Side-chain swaps in a minibinder against ribosomal protein uL22

The starting design is a 75-residue minibinder that lays its first strand alongside a strand of bacterial uL22, a protein of the large ribosomal subunit.

Target sequence: MEAYAIHKNALIKPRLARMTMDLIRGKDVETARGILENTNTKASRLILKVLNSAVANAVNNNGANESELRISECYINPGPVYKRIKFASRGNVDRHDKRSSHITVKVTDDAKGVK

Starting binder sequence: SDEMMRIFDRVLAKAEELLGIRDPNQEILAMLRKEKDGNYVVIADLKLPETGETVRYKFIFDKNENFLKLERVPQ

Predicted structure:
Amino acid sequence: MEAYAIHKNALIKPRLARMTMDLIRGKDVETARGILENTNTKASRLILKVLNSAVANAVNNNGANESELRISECYINPGPVYKRIKFASRGNVDRHDKRSSHITVKVTDDAKGVK
Amino acid sequence: SDEMMRIFDRVLAKAEELLGIRDPNQEILAMLRKEKDGNYVVIADLKLPETGETVRYKFIFDKNENFLKLERVPQ
Repeated sequence: MEAYAIHKNALIKPRLARMTMDLIRGKDVETARGILENTNTKASRLILKVLNSAVANAVNNNGANESELRISECYINPGPVYKRIKFASRGNVDRHDKRSSHITVKVTDDAKGVK
Repeated sequence: SDEMMRIFDRVLAKAEELLGIRDPNQEILAMLRKEKDGNYVVIADLKLPETGETVRYKFIFDKNENFLKLERVPQ
């Protein structure tokens, strides 16, 4: 059984999101939540929201036992870059590009193909 | 996966058609699954253009990726 969640166009830099995502890759849900809750950054809060959505999707769809779920896939893809230019003194421009990310988390209760 | 991204693109098309949502770059949190009967279910939080409020919608597509139903659901 597999359940997905995605946060498309999240306003977080992909590099920062990947650093946090790497902490939880392959973990069970309980462990991953603990890690994210103790990290307490914008990235950890966004990823936690996506993880919780994937878990709710698994539990509501299949009656899955939350204690048996683990992260089977998780990744960050770069999203749009929002170009922002402000006029600065002497005709210079300040670039304030905002980067975005697509945050994907997939959870499963399957053994890692052991059978 | 390409399959789920196709379904998500269809969700965006239906959101434009039925809800007037025209900005494909808005932030969207979505849950996606394929049910036992082959139907696709997508629950997405979408920002309404007239109010700015985020409202949760459920989109259902059949196994052939044809739109079946849109309903508002509680957050």

The backbones of binder I28, A30 and L32 hydrogen bond to those of target K8, I6 and Y4, respectively. Binder L29, M31 and R33 reach the target's helical residues, among them K49, S53, N57 and N61. In the loop before the strand, binder Q26 and E27 bond to target N9 and H7, while F8 in the binder's first helix rests against target K8.

All structures and outcomes here come from computational predictions of the interface, not from measurements. Each variant is made from the reference, the best design so far, and compared with it.

The swap I28W makes the modelled interaction weaker. Binder I28 pairs with the backbone of target K8, and with tryptophan there the binder can no longer be placed reliably. Tryptophan has the same backbone bonding groups, so its bulk is the likelier problem.

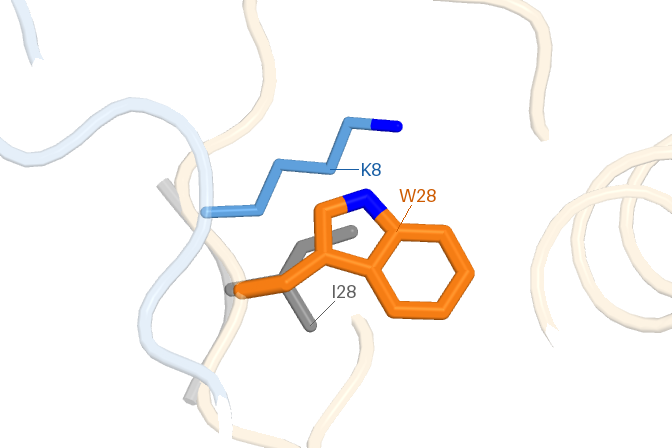
Binder I28W beside target K8, with the old side chain gray, the new one orange and the target blue. These views use one predicted model apiece and draw its polar contacts as dashes; a bond that most other predictions lack is treated as absent in the text.

With F8Q, P24Y and L32V together, the modelled interaction gets much weaker. In the reference, binder F8 leans on target K8, L32 lies against target I6, and loop residue P24 only grazes the target. The variant has no dependable placement. Reduced hydrophobic cover at binder positions 8 and 32 may contribute.

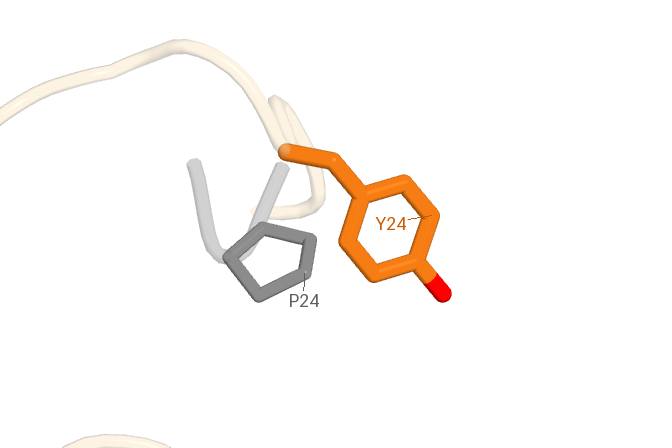
Binder P24Y, with the variant overlaid on the reference pose and no target residue near enough to draw.

Combining D9L and L32F weakens the modelled interaction. The binder takes a different pose, in which helix position 9, formerly without a steady partner, touches target R90. Binder F32 keeps none of leucine's contacts with target Y4, I6 and N57, and the new arrangement apparently does not make up for them.

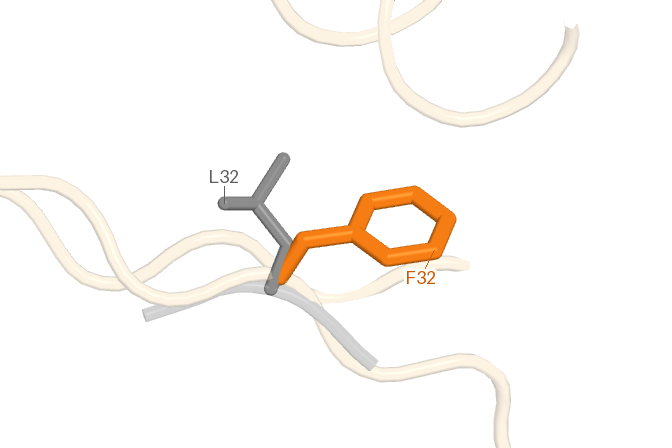
Binder L32F, with the old binder overlaid on the new pose and no target residue near enough to draw.

A30L alone gives a weaker modelled interaction. Binder A30 sits in the middle of the paired stretch, bonded to the backbone of target I6, and leucine leaves the docking uncertain. This suggests there is little room for a larger side chain.

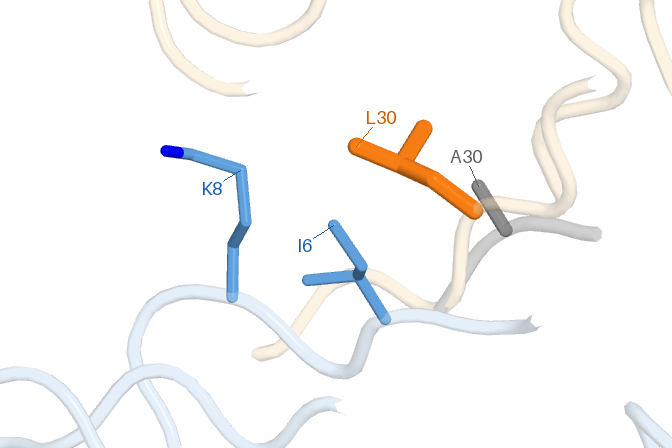
Binder A30L with target I6 and K8.

After I28D, the modelled interaction is much weaker. The pairing with target K8 gives way to a complex with no clear arrangement. A negative charge near a lysine might look attractive, but the original bond runs between backbones, and aspartate, a poor strand former, may unsettle it.

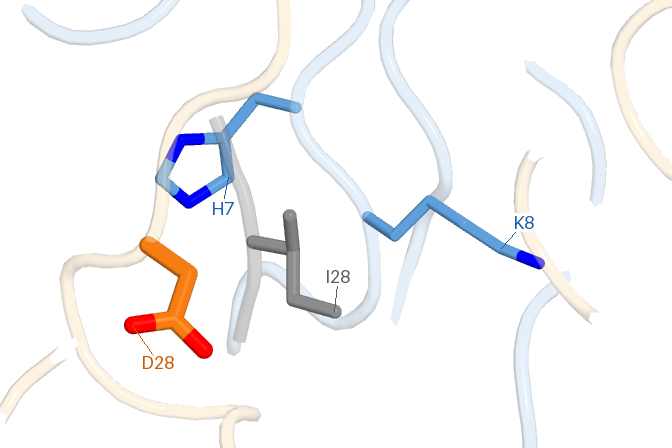
Binder I28D near target H7 and K8.

F8Q, E27Y and I28Y together weaken the modelled interaction sharply. Binder F8 and I28 both meet target K8 in the reference, while E27 bonds to target H7 and touches L11. No trustworthy pose emerges for the variant. Adjacent tyrosines could crowd the entry to the strand, though their effect cannot be separated from the helix swap.

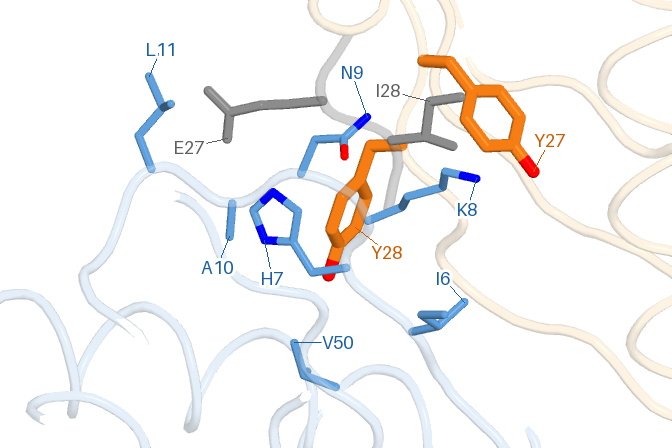
Binder E27Y and I28Y overlaid on the reference pose, with target I6 through L11 and V50.

A variant carrying F8Y, P24I and A30R also has a much weaker modelled interaction. Its placement is too uncertain to show whether binder F8's contact with target K8 or A30's pairing with target I6 is preserved. A long, charged arginine at position 30 may meet the same shortage of room inferred for leucine.

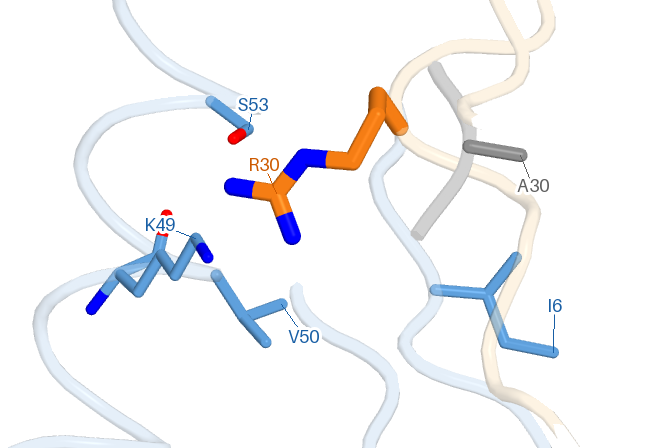
Binder A30R overlaid on the reference pose, with target I6, K49, V50 and S53.

Pairing E27Y with I28S leaves the modelled interaction far weaker. The original residues hold target H7, L11 and K8 where the binder's loop becomes a strand, and their replacements yield no settled pose. Serine is small, so crowding at position 28 is unlikely here. Its lower strand preference, or the loss of the glutamate, could be responsible.

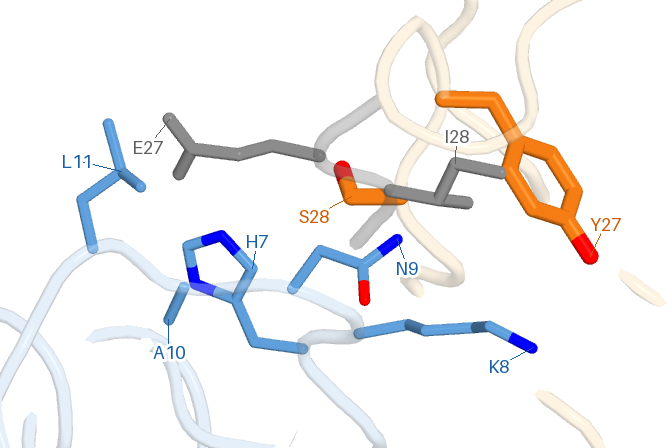
Binder E27Y and I28S overlaid on the reference pose, with target H7 through L11.

With D9Q, L32F and I43T, the modelled interaction weakens greatly. Of these binder residues only L32 has steady contacts, with target Y4, I6 and N57, and the variant cannot be docked with confidence. Phenylalanine may fit poorly there, or a more polar residue at position 43, in the second strand, may disturb the binder's own fold.

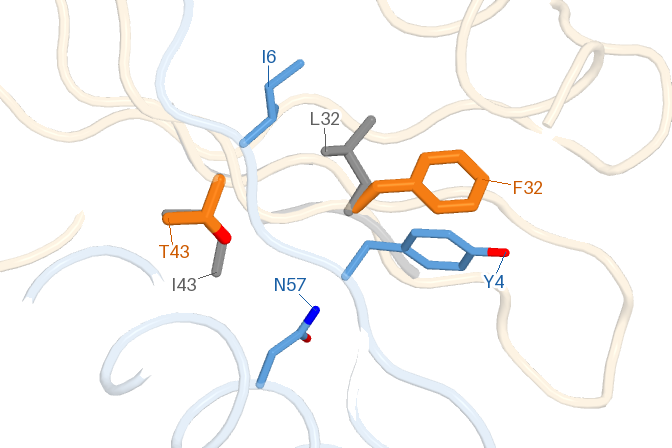
Binder L32F and I43T overlaid on the reference pose, with target Y4, I6 and N57.

L12D, L32K and R33W make the modelled interaction much weaker. Binder L12 only brushes target K8, but L32 covers target I6 and R33 hydrogen bonds to target N57 and N61. The new contacts are unresolved. Charges in place of leucines and a bulky ring beside the asparagines are all plausible costs.

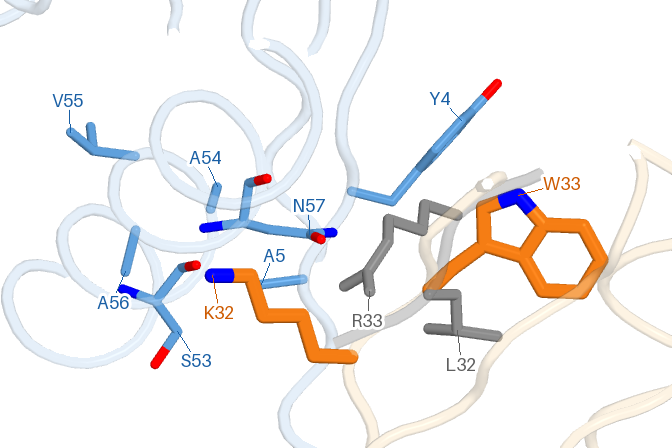
Binder L32K and R33W overlaid on the reference pose, with target Y4, A5 and S53 through N57.

The combination of N25R, L29M and L32F produces a far weaker modelled interaction. In the reference, binder N25 skims target N9, P80 and Y82, and L29 rests on target H7 and K49. The variant has no reliable pose. L32F recurs in weakened variants, which casts suspicion on it without isolating it.

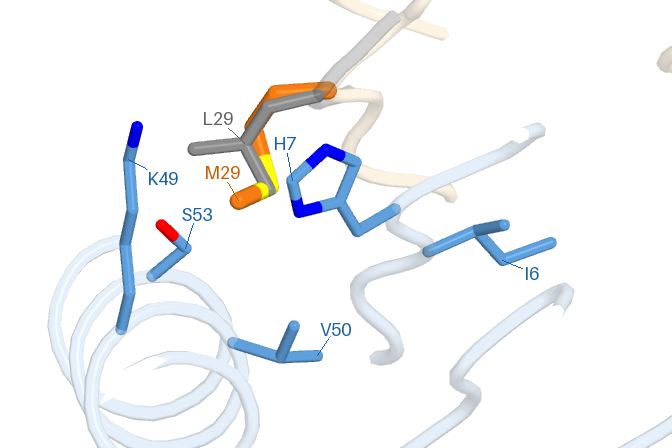
Binder L29M among target I6, H7, K49, V50 and S53.

E35Y by itself weakens the modelled interaction. Binder E35 lies further along the first strand and scarcely reaches target N61, yet with tyrosine the whole placement becomes doubtful. The contacts do not explain this result.

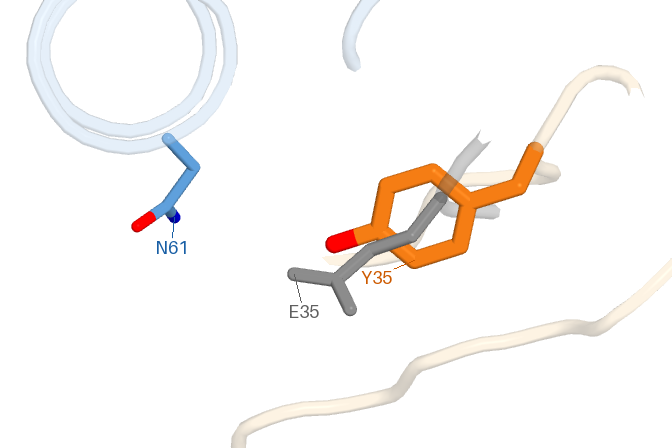
Binder E35Y beside target N61.

L29M by itself strengthens the modelled interaction. Methionine keeps leucine's contacts with target H7 and K49 and adds V50, probably because its longer, flexible chain reaches further between the target's strand and helix. The earlier loss with N25R, L29M and L32F therefore seems to involve the other swaps. This variant replaces the starting design as the reference.

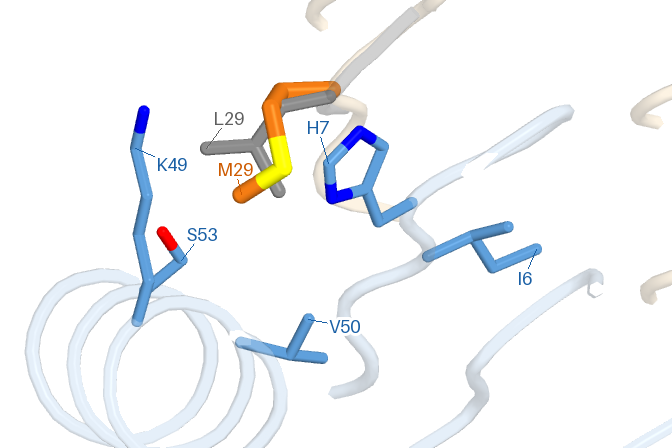
Binder L29M with target I6, H7, K49, V50 and S53.

Adding F8Y, E27D and M31G makes the modelled interaction much weaker. In the new reference, binder F8 covers target I6 and K8, E27 bonds to target H7, and M31 lies on target S53 and N57. The variant's position is uncertain. Glycine removes a packing side chain and tends to loosen strands, while the shorter aspartate may fall short of the histidine.

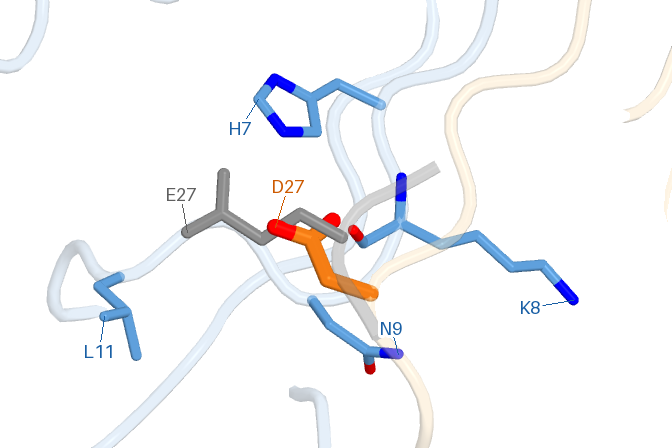
Binder E27D with target H7, K8, N9 and L11.

With S1E, I28F and L32M, the modelled interaction again gets far weaker. Binder S1 is at the fringe of the interface, whereas I28 and L32 supply both backbone pairing and packing, against target K8 and against Y4 and I6. No convincing pose remains. Both strand replacements are hydrophobic, hinting that shape matters too.

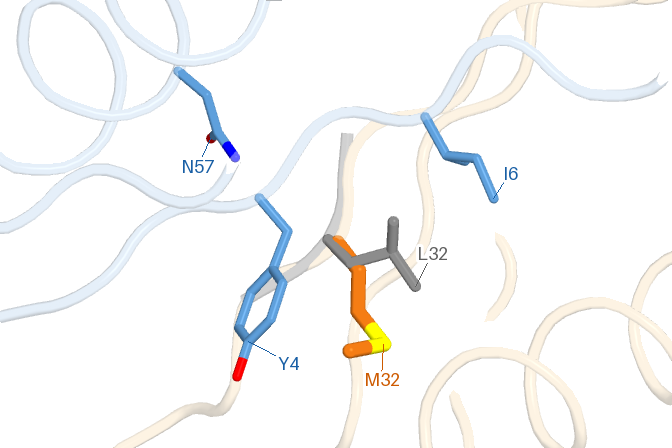
Binder L32M with target Y4, I6 and N57.

N25G and L32I together greatly weaken the modelled interaction. Binder N25 bonds to and rests against target Y82 in the reference, and L32 lies over target Y4 and I6. The variant's contacts cannot be assigned. Isoleucine matches leucine in size but branches closer to the backbone, which may suit this surface less well.

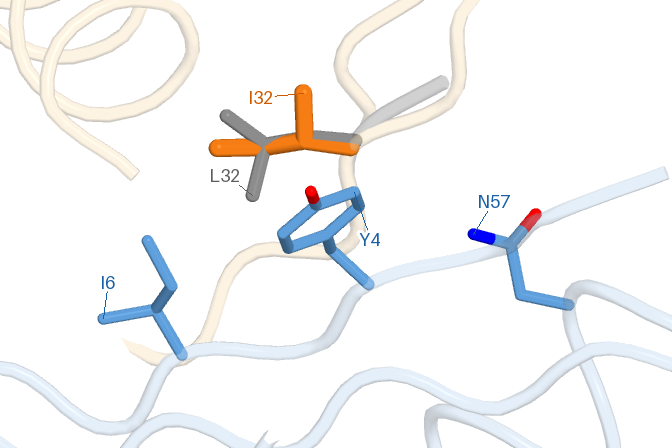
Binder L32I with target Y4, I6 and N57.

N25G, I28T and E35D together make the modelled interaction stronger. Binder G25 now bonds to target Y82 through its backbone, T28 keeps the backbone pairing with target K8 but gives up packing against it, and position 35 still has no steady partner. Elsewhere, binder P24 loses a backbone bond to target K8, while binder M5 gains contact with target K8 and H102, and binder D9 forms a salt bridge with that lysine.

Threonine retains isoleucine's strand-friendly branching in a smaller side chain, which may let the lysine engage the binder's helix, although no swap is isolated. Since N25G is tolerated here, L32I looks the likelier cause of the preceding loss. All three swaps join L29M in the reference.

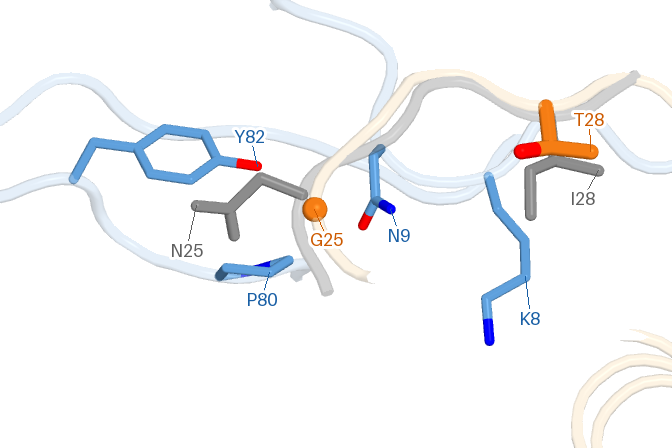
Binder N25G and I28T with target K8, N9, P80 and Y82.

With M29L and L70Y, the modelled interaction gets stronger. The restored leucine still meets target H7 and K49 but touches S53 in place of V50. Position 70, in the binder's fourth strand, has no steady target contact before or after. Because methionine was favored earlier, the gain may reflect an indirect effect of the tyrosine or the changed surroundings of position 29; the contacts do not settle it. Both swaps are kept.

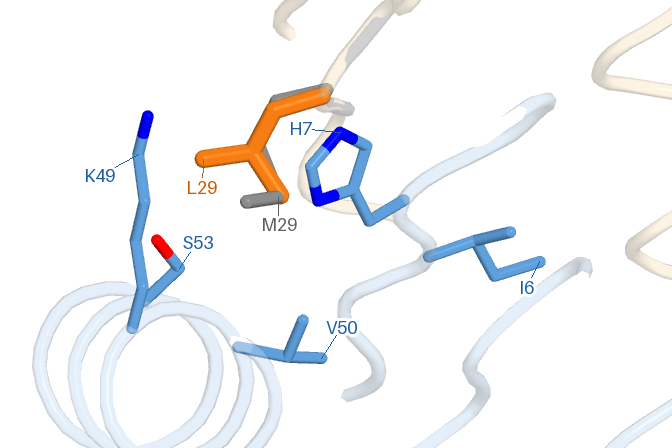
Binder M29L with target I6, H7, K49, V50 and S53.

That variant is the best design overall. It differs from the start by N25G, I28T, E35D and L70Y, its modelled interaction is much stronger, and its interface is predicted with confidence.

Final binder sequence: SDEMMRIFDRVLAKAEELLGIRDPGQETLAMLRKDKDGNYVVIADLKLPETGETVRYKFIFDKNENFLKYERVPQ

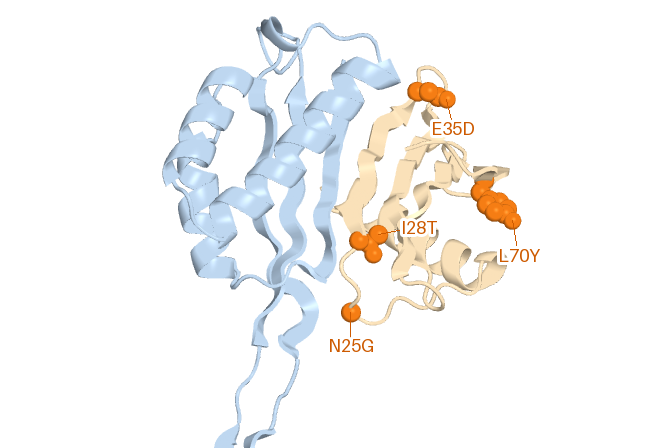
The whole final complex, with the target pale blue, the binder pale orange and side chains that differ from the start as orange spheres.

Against this target, the predictions favor a binder strand whose positions 28, 30 and 32 pair with the backbone of target K8, I6 and Y4. Position 28 does best with a compact side chain branched near the backbone, threonine or isoleucine, and position 30 with a small alanine. Leucine is the safest choice at 32, since every variant replacing it is predicted to be weaker, though each also carries other swaps. Toward the target's helix, the favored designs present leucine or methionine at 29 and methionine at 31.

Around that strand, the best model has binder G25, Q26 and E27 hydrogen bonding to target Y82, N9 and H7. Its first helix sets hydrophobic M4, M5, F8 and L12 against the surface formed by target Y4, I6 and K8, with acidic D9 meeting the lysine's charge. The predictions argue most directly against tryptophan or aspartate at binder position 28, leucine at 30 and tyrosine at 35. With less certainty, because the swaps come in groups, they also discourage other aromatic rings at 28, arginine at 30, and replacing binder F8, E27 or M31.